Student: What surface does this nanobody cover on its target, the DUF3781 domain-containing protein from Chryseobacterium?

The target sequence is: MKKNSNTSPELIALTGKTKKEIISILGNKYSENPEGSMIYATRIFFTTKKMFIIFNDHDIVEIVYTE

The starting nanobody is: QVQLVESGGGMVQPGGSLRLSCAASGFTYKSALYSWVRRAPGKGPEWVSTIVAIGDSIYYADSVKGRFTISRDNAKNTLYLQMNSLKPEDTALYYCARLDSDDEDGEPILYWGQGTQVTVSS

The two are predicted to dock like this:
Amino acid sequence: MKKNSNTSPELIALTGKTKKEIISILGNKYSENPEGSMIYATRIFFTTKKMFIIFNDHDIVEIVYTE
Amino acid sequence: QVQLVESGGGMVQPGGSLRLSCAASGFTYKSALYSWVRRAPGKGPEWVSTIVAIGDSIYYADSVKGRFTISRDNAKNTLYLQMNSLKPEDTALYYCARLDSDDEDGEPILYWGQGTQVTVSS
């Protein structure tokens, strides 16, 4: 599996997947930004965060991170 | 109350083996994935392995392929990492991370354990 320093380490296995596969794994309660990234509301402990799923030019997940 | 508890760490010599466990309790939703992430002294977090619940897809970092095996026991709600042929470079605090999936279109939630220490030295 390719190392990806921009992706949260615990989520790196989501890189390389299609949008359909992401929906199968995480569900369909997401929003999209104008650039086509998927955004899931999520939580870490008691803090609300967002999970960003960013696609490359071939519609394959390239970067996944939380903030 | 949800909880992830890692165990099975310890001190071993190079070439040795350890089996880490991550016991999950109190979860009402199914897991979407589990990851092992390690943090060596003075270094940032490093991904080790992931198991994705759908299809039981398994992934490893290149540095551990062929030596480590991730698995889970759904009846015991426990994740495992079998570590063989251990090297000094594997010395780290090993964390279990679990990402939940709400079958009713809820929000995915990320949980972390407190970690278990693995020390590989002569």
């Amino acid at each position: 599996m390719k190392k990806n320093s921009n992706t949260s380490p615990e989520l790196i296995a989501l890189t390389g997947k299609t949008k359909k596969e992401i929906i199968s794994i995480l569900g369909n309660k997401y929003s999209e930004n104008p650039e086509g990234s998927m955004i899931y509301a999520t939580r870490i402990f008691f803090t609300t965060k967002k999970m960003f799923i960013i696609f490359n030019d071939h519609d394959i997940v390239e970067i996944v991170y939380t903030e | 109350q949800v909880q992830l508890v890692e165990s099975g760490g310890g001190m071993v010599q190079p070439g040795g083996s350890l089996r880490l466990s991550c016991a999950a309790s109190g979860f009402t939703y199914k897991s979407a994935l589990y990851s092992w992430v390690r943090r060596a002294p003075g270094k940032g977090p490093e991904w080790v392995s992931t198991i994705v619940a759908i299809g039981d897809s398994i992934y490893y970092a290149d540095s551990v392929k062929g030596r480590f095996t991730i698995s889970r026991d759904n009846a015991k709600n426990t994740l495992y990492l079998q570590m063989n042929s251990l090297k000094p470079e594997d010395t780290a605090l090993y964390y279990c991370a679990r990402l939940d999936s709400d079958d009713e279109d809820g929000e995915p939630i990320l949980y972390w354990g407190q970690g278990t220490q693995v020390t590989v030295s002569s």

Tutor: It covers the target's loop residues P9 and E10, helical patches at I12 to L14 and S24 to L26, and strand residues Y40 to I44 and M51. All structures and outcomes here are computed, and none is confirmed by experiment. Each variant is built on and compared with the template, meaning the best design so far.

Student: Binder T50 rests on target A13, and binder D105 grazes target N28 and K29. Might T50I/D105Q make this a weaker binder in the prediction?

Tutor: Yes, it is predicted to be far weaker, with no reliable placement on the target. Isoleucine may crowd target A13, but the two changes cannot be separated.

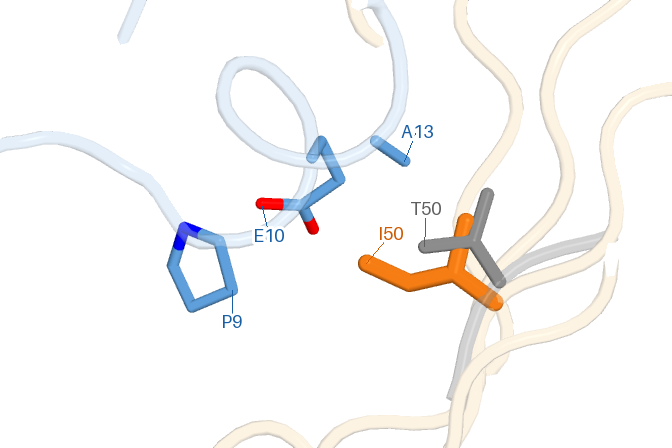
T50I is shown with target P9, E10 and A13, with the old side chain gray, the new one orange and the target's residues blue. These views use one predicted model apiece and draw its polar contacts as dashes; the description keeps to bonds found in a majority of the models.

Student: Binder L33 lies against target L14, while binder Y59 touches target M1 and A13 and hydrogen-bonds to K17. Does L33I/Y59F improve predicted binding?

Tutor: No, it makes predicted binding much worse, and the pose is uncertain. Phenylalanine lacks tyrosine's hydrogen-bonding hydroxyl, and isoleucine branches closer to the backbone than leucine. Either could matter.

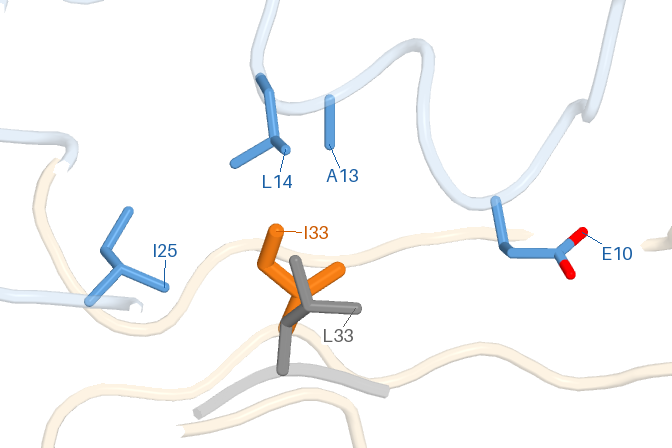
L33I is shown with target E10, A13, L14 and I25.

Student: Binder A32 sits against target I25, and binder D105 skims target N28 and K29. Does A32L/D105R improve modelled binding, or is it a liability?

Tutor: It improves modelled binding and becomes the template. Binder L32 only brushes target I25 and L26, and binder R105 lies near the like-charged target R43. Elsewhere, binder D102 gains a salt bridge to that arginine, while binder I54 and L99 loosen from target S24 and L26. The bridge may explain the gain, but neither change earns the credit alone.

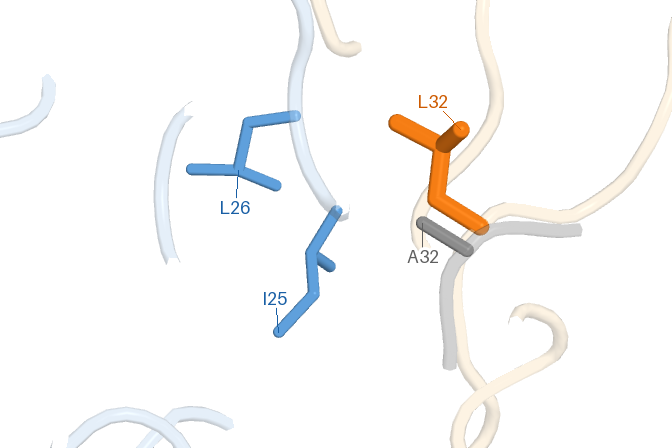
A32L is shown with target I25 and L26.

Student: In CDR3, binder I109 leans on target R43. Does I109V bring stronger predicted binding than the template's?

Tutor: No, predicted binding about matches the template, which keeps I109. Valine still reaches target R43, so the extra methyl group seems dispensable.

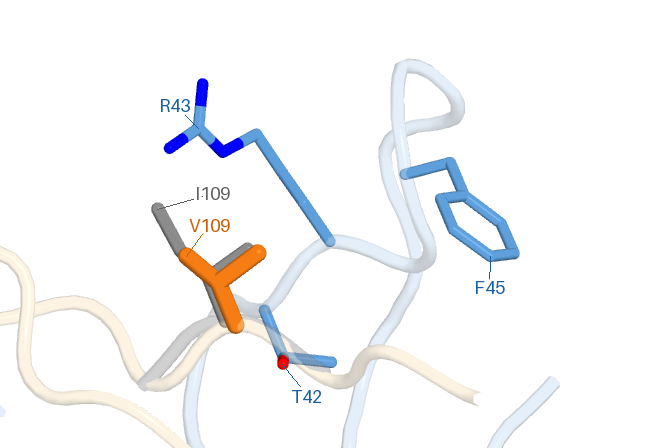
I109V is shown with target T42, R43 and F45.

Student: Binder L110 contacts target E10 and I44 and pairs backbones with R43. Would you expect L110Y to destabilise the complex?

Tutor: Yes, the complex is predicted to be greatly destabilised. No trustworthy pose emerges, but the larger ring plausibly fails to fit and disturbs the backbone pairing.

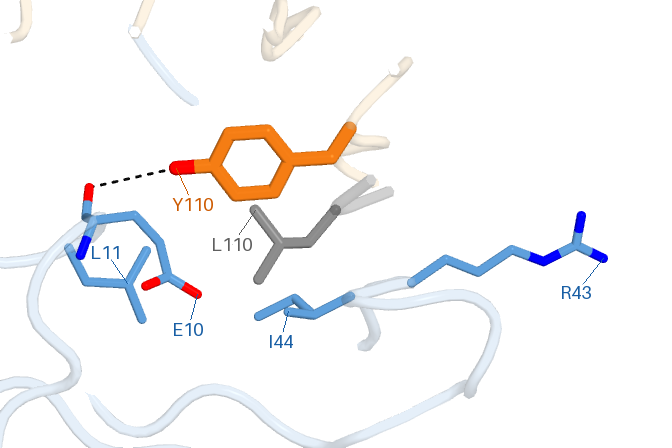
L110Y is shown with target E10, L11, R43 and I44.

Student: In CDR2, binder Y59 touches target M1 and A13 and hydrogen-bonds to K17. Could you tell me if Y59Q gives a weaker predicted binder?

Tutor: Yes, a weaker one in the prediction. Glutamine touches target A13 and hydrogen-bonds to its backbone, but loses M1 and K17. The new bond apparently cannot replace what tyrosine's ring and hydroxyl provide.

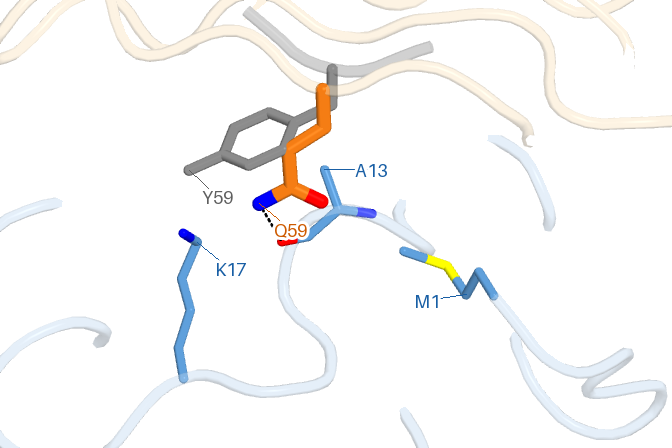
Y59Q is shown with target M1, A13 and K17.

Student: In CDR1, binder L33 meets target L14, and binder S35 nestles against target E10, hydrogen-bonding to its backbone. Does L33K/S35N improve computed binding?

Tutor: No, computed binding is far worse, with no dependable pose. Lysine may put a charge against a nonpolar patch, and asparagine may be too large for serine's space.

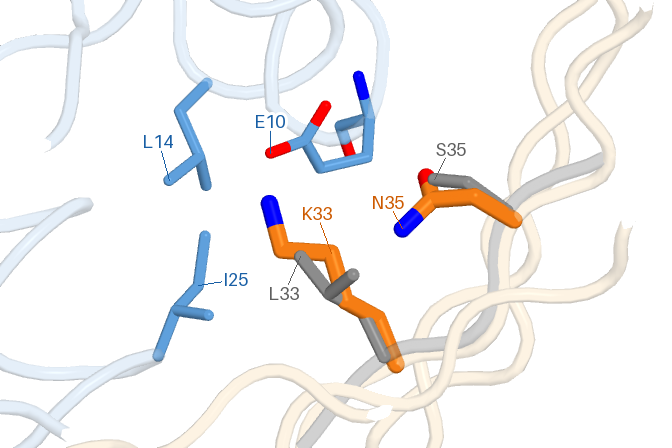
L33K/S35N is laid onto the earlier design's pose, with target E10, L14 and I25.

Student: Binder L32 lightly touches target I25 and L26, as binder I54 does target S24 and I25. Does L32V/I54V help predicted binding, or is it a liability?

Tutor: It is a predicted liability. Both valines settle against target I25, so the contacts do not explain the decline.

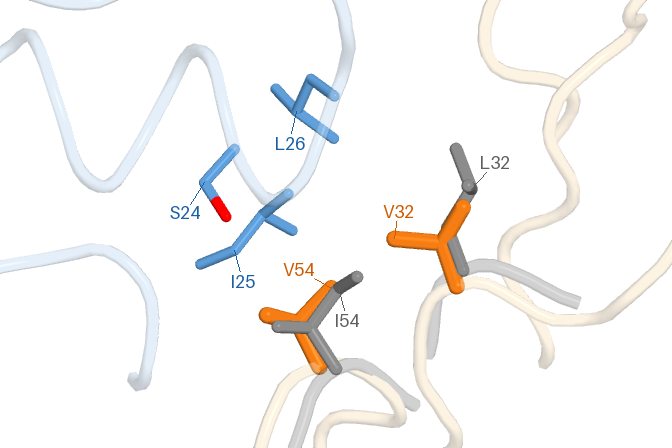
L32V/I54V is shown with target S24, I25 and L26.

Student: Binder Y59 contacts target M1, A13 and K17, while binder E107 touches target A41 and forms a salt bridge with R43. Does Y59T/E107M give stronger modelled binding than the template's?

Tutor: No, modelled binding weakens. Threonine hardly reaches target A13, and methionine lies against target A41 and T42 but cannot form the salt bridge. The lost polar interactions at either site could be responsible.

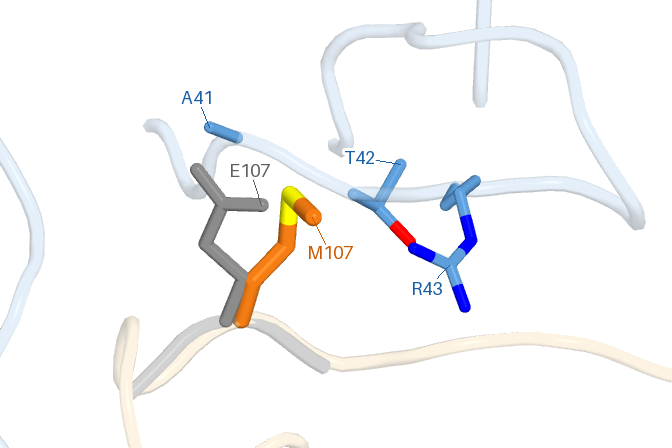
E107M is shown with target A41, T42 and R43.

Student: Binder Y29, in CDR1, has no lasting target contact, and binder I54 grazes target S24 and I25. Would you expect Y29F/I54V to destabilise the complex?

Tutor: No, the complex is predicted to be stabilised, and this becomes the template. Binder F29 still has no lasting contact, and V54 still only grazes. Elsewhere, binder L33 gains target L11, binder A97 gains target E10, and binder W112 moves from target E10 to I44. Binder P108 loses a backbone hydrogen bond to target T42. The benefit may be indirect and cannot be assigned to either change.

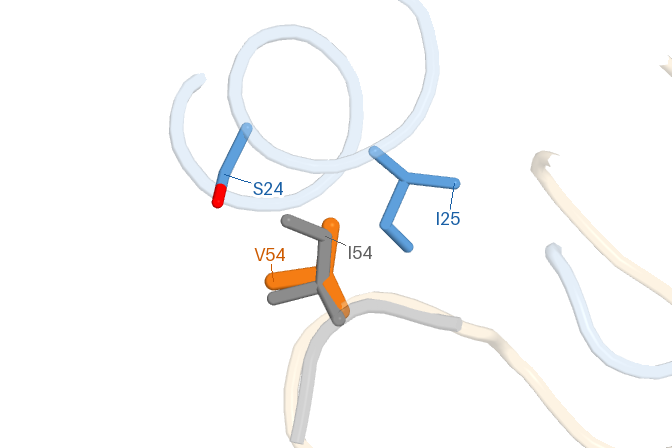
I54V is shown with target S24 and I25.

Student: Binder S35 hydrogen-bonds to the backbone of target E10. Binder L110 touches target E10 and I44 and pairs backbones with R43. Might S35L/L110P make a weaker predicted binder?

Tutor: Yes, far weaker in the prediction, with no settled pose. Leucine lacks serine's hydroxyl and proline has no backbone NH, so hydrogen bonding could fail at either site.

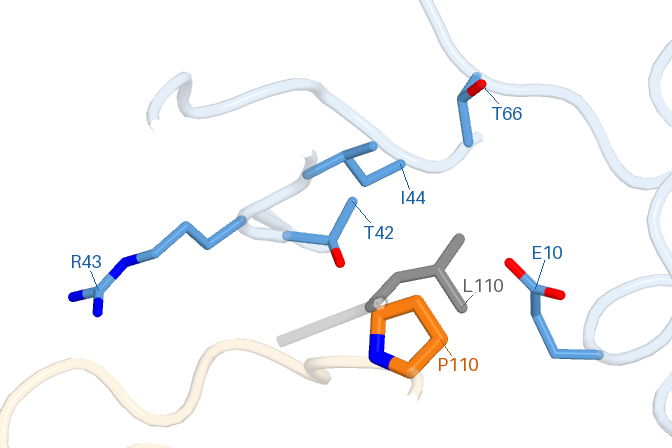
L110P is shown with target E10, T42, R43, I44 and T66.

Student: Binder V54 makes only glancing contact with target S24 and I25. Does V54N improve predicted binding?

Tutor: No, it makes predicted binding much worse. Asparagine brushes only target S24. Binder L33 loses target L11, while binder P108 and W112 regain target T42 and E10. A polar amide may suit the neighbourhood of target I25 poorly, though these small shifts hardly explain so large a drop.

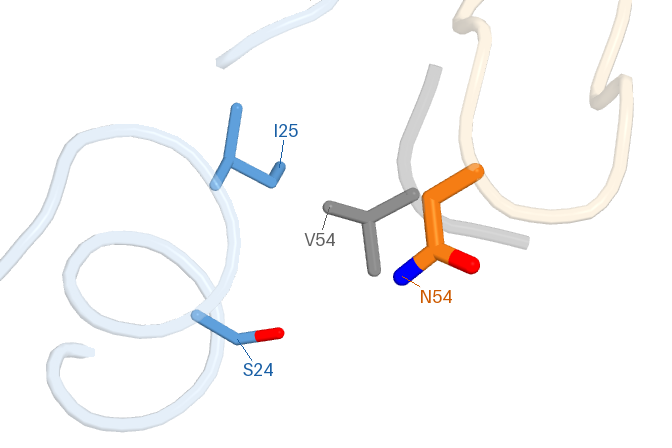
V54N is shown with target S24 and I25.

Student: Binder P108 rests on target Y40 and M51 and pairs backbones with R43. Does P108L improve computed binding, or is it a liability?

Tutor: It improves computed binding and becomes the template. Leucine keeps those contacts, reaches target L26 and T42, and adds backbone pairing with A41. Binder D103 gains a backbone hydrogen bond to target K29, binder W112 regains target E10, and binder L33 loses target L11. Leucine probably fills the nonpolar surface better while offering the target strand the NH that proline lacks.

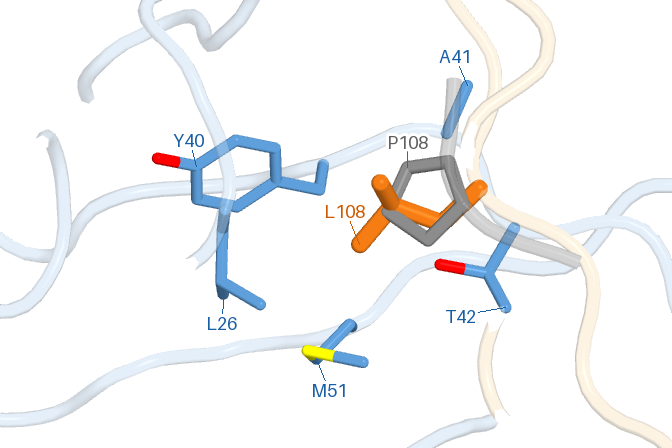
P108L is shown with target L26, Y40, A41, T42 and M51.

Student: Binder V54 skims target S24 and I25, and binder L108 covers target L26, Y40, T42 and M51. Does V54H/L108S bring stronger predicted binding than the template's?

Tutor: No, predicted binding weakens. Histidine grazes only target S24. Serine keeps the backbone pairing and adds hydrogen bonds to target A41 and T42, but gives up leucine's packing. This suggests that nonpolar bulk matters, although histidine may share the blame.

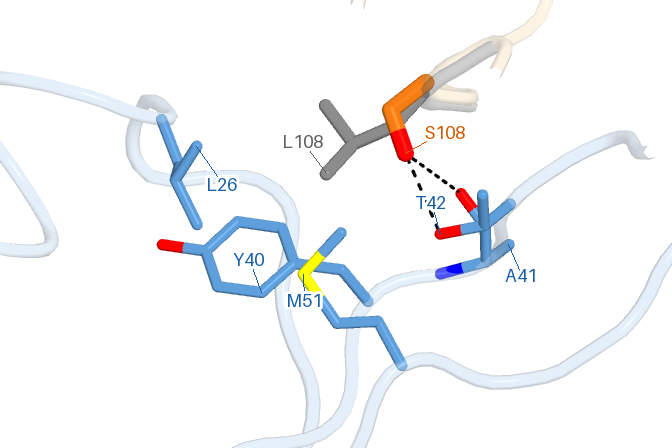
L108S is shown with target L26, Y40, A41, T42 and M51.

Student: Binder V52 touches target I25, and binder I109 touches target R43. Would you expect V52I/I109V to destabilise the complex?

Tutor: No, predicted stability stays about the same, and the template is unchanged. Both contacts persist, so these sites appear to tolerate similar branched side chains.

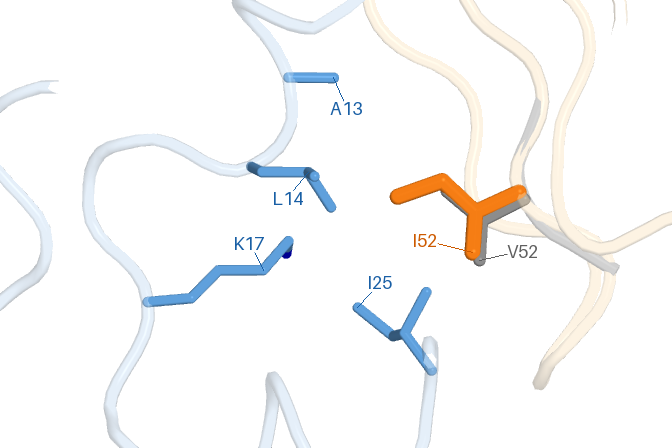
V52I is shown with target A13, L14, K17 and I25.

Student: Binder L99 lies against target M51, which binder L108 also covers along with target L26, Y40 and T42. I wonder whether L99V/L108W makes a weaker modelled binder.

Tutor: Yes, it is modelled as far weaker and cannot be placed reliably. Tryptophan may overfill the site, while valine may fall short of target M51.

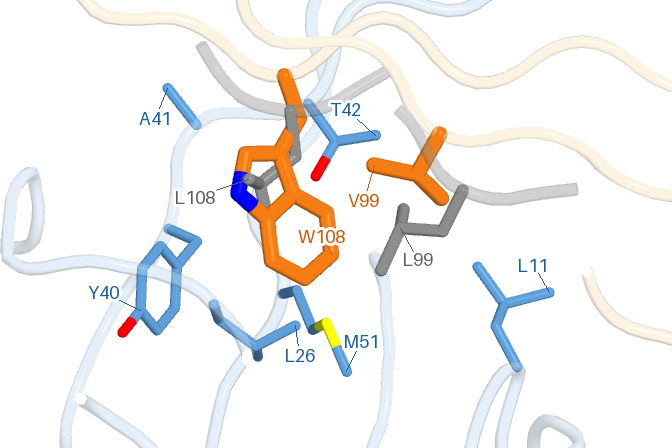
L99V/L108W is shown with target L11, L26, Y40, A41, T42 and M51.

Student: Binder D102 forms a salt bridge with target R43, and binder L108 fills the patch around target Y40 and M51. Does D102W/L108W improve predicted binding?

Tutor: No, predicted binding is far worse, and the pose is again uncertain. Both L108W variants fare badly, which hints at crowding, but neither isolates that change, and this one also removes the salt-bridging aspartate.

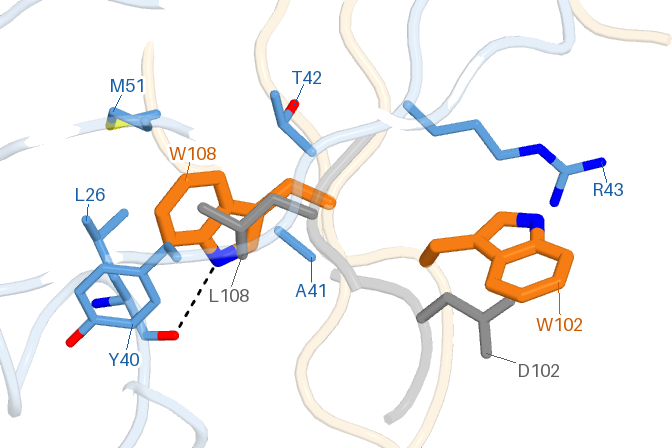
D102W/L108W is shown with target L26, Y40, A41, T42, R43 and M51.

Student: Which design comes out best overall?

Tutor: The one carrying Y29F/A32L/I54V/D105R/P108L. It is predicted to bind far better than the start, with a confidently modelled interface.

Its sequence is: QVQLVESGGGMVQPGGSLRLSCAASGFTFKSLLYSWVRRAPGKGPEWVSTIVAVGDSIYYADSVKGRFTISRDNAKNTLYLQMNSLKPEDTALYYCARLDSDDERGELILYWGQGTQVTVSS

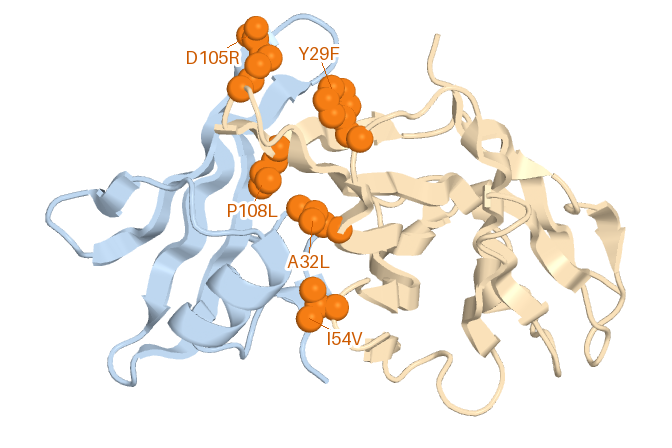
The whole final complex is shown with the target pale blue, the binder pale orange and the side chains that differ from the start as orange spheres.

Student: So what does this target want from a binder?

Tutor: The predictions favor a CDR3 that pairs its backbone with target A41 and R43, with leucines at binder positions 108 and 110 covering the surface alongside. Acidic residues at binder 102 and 107 complement target R43, though neither is tested alone.

On the helical side, they favor tyrosine at binder 59, reaching target A13 and K17, and an aliphatic residue at binder 54. The best design also has leucines at 32 and 33 and small hydroxyl side chains at 35 and 50, on evidence from paired changes only. Binder 52 and 109 appear to accept valine or isoleucine.

The predictions argue against tyrosine at binder 110, asparagine at 54 and glutamine at 59. Less directly, they disfavor tryptophan or serine at binder 108, and proline where the binder's backbone pairs with the target strand.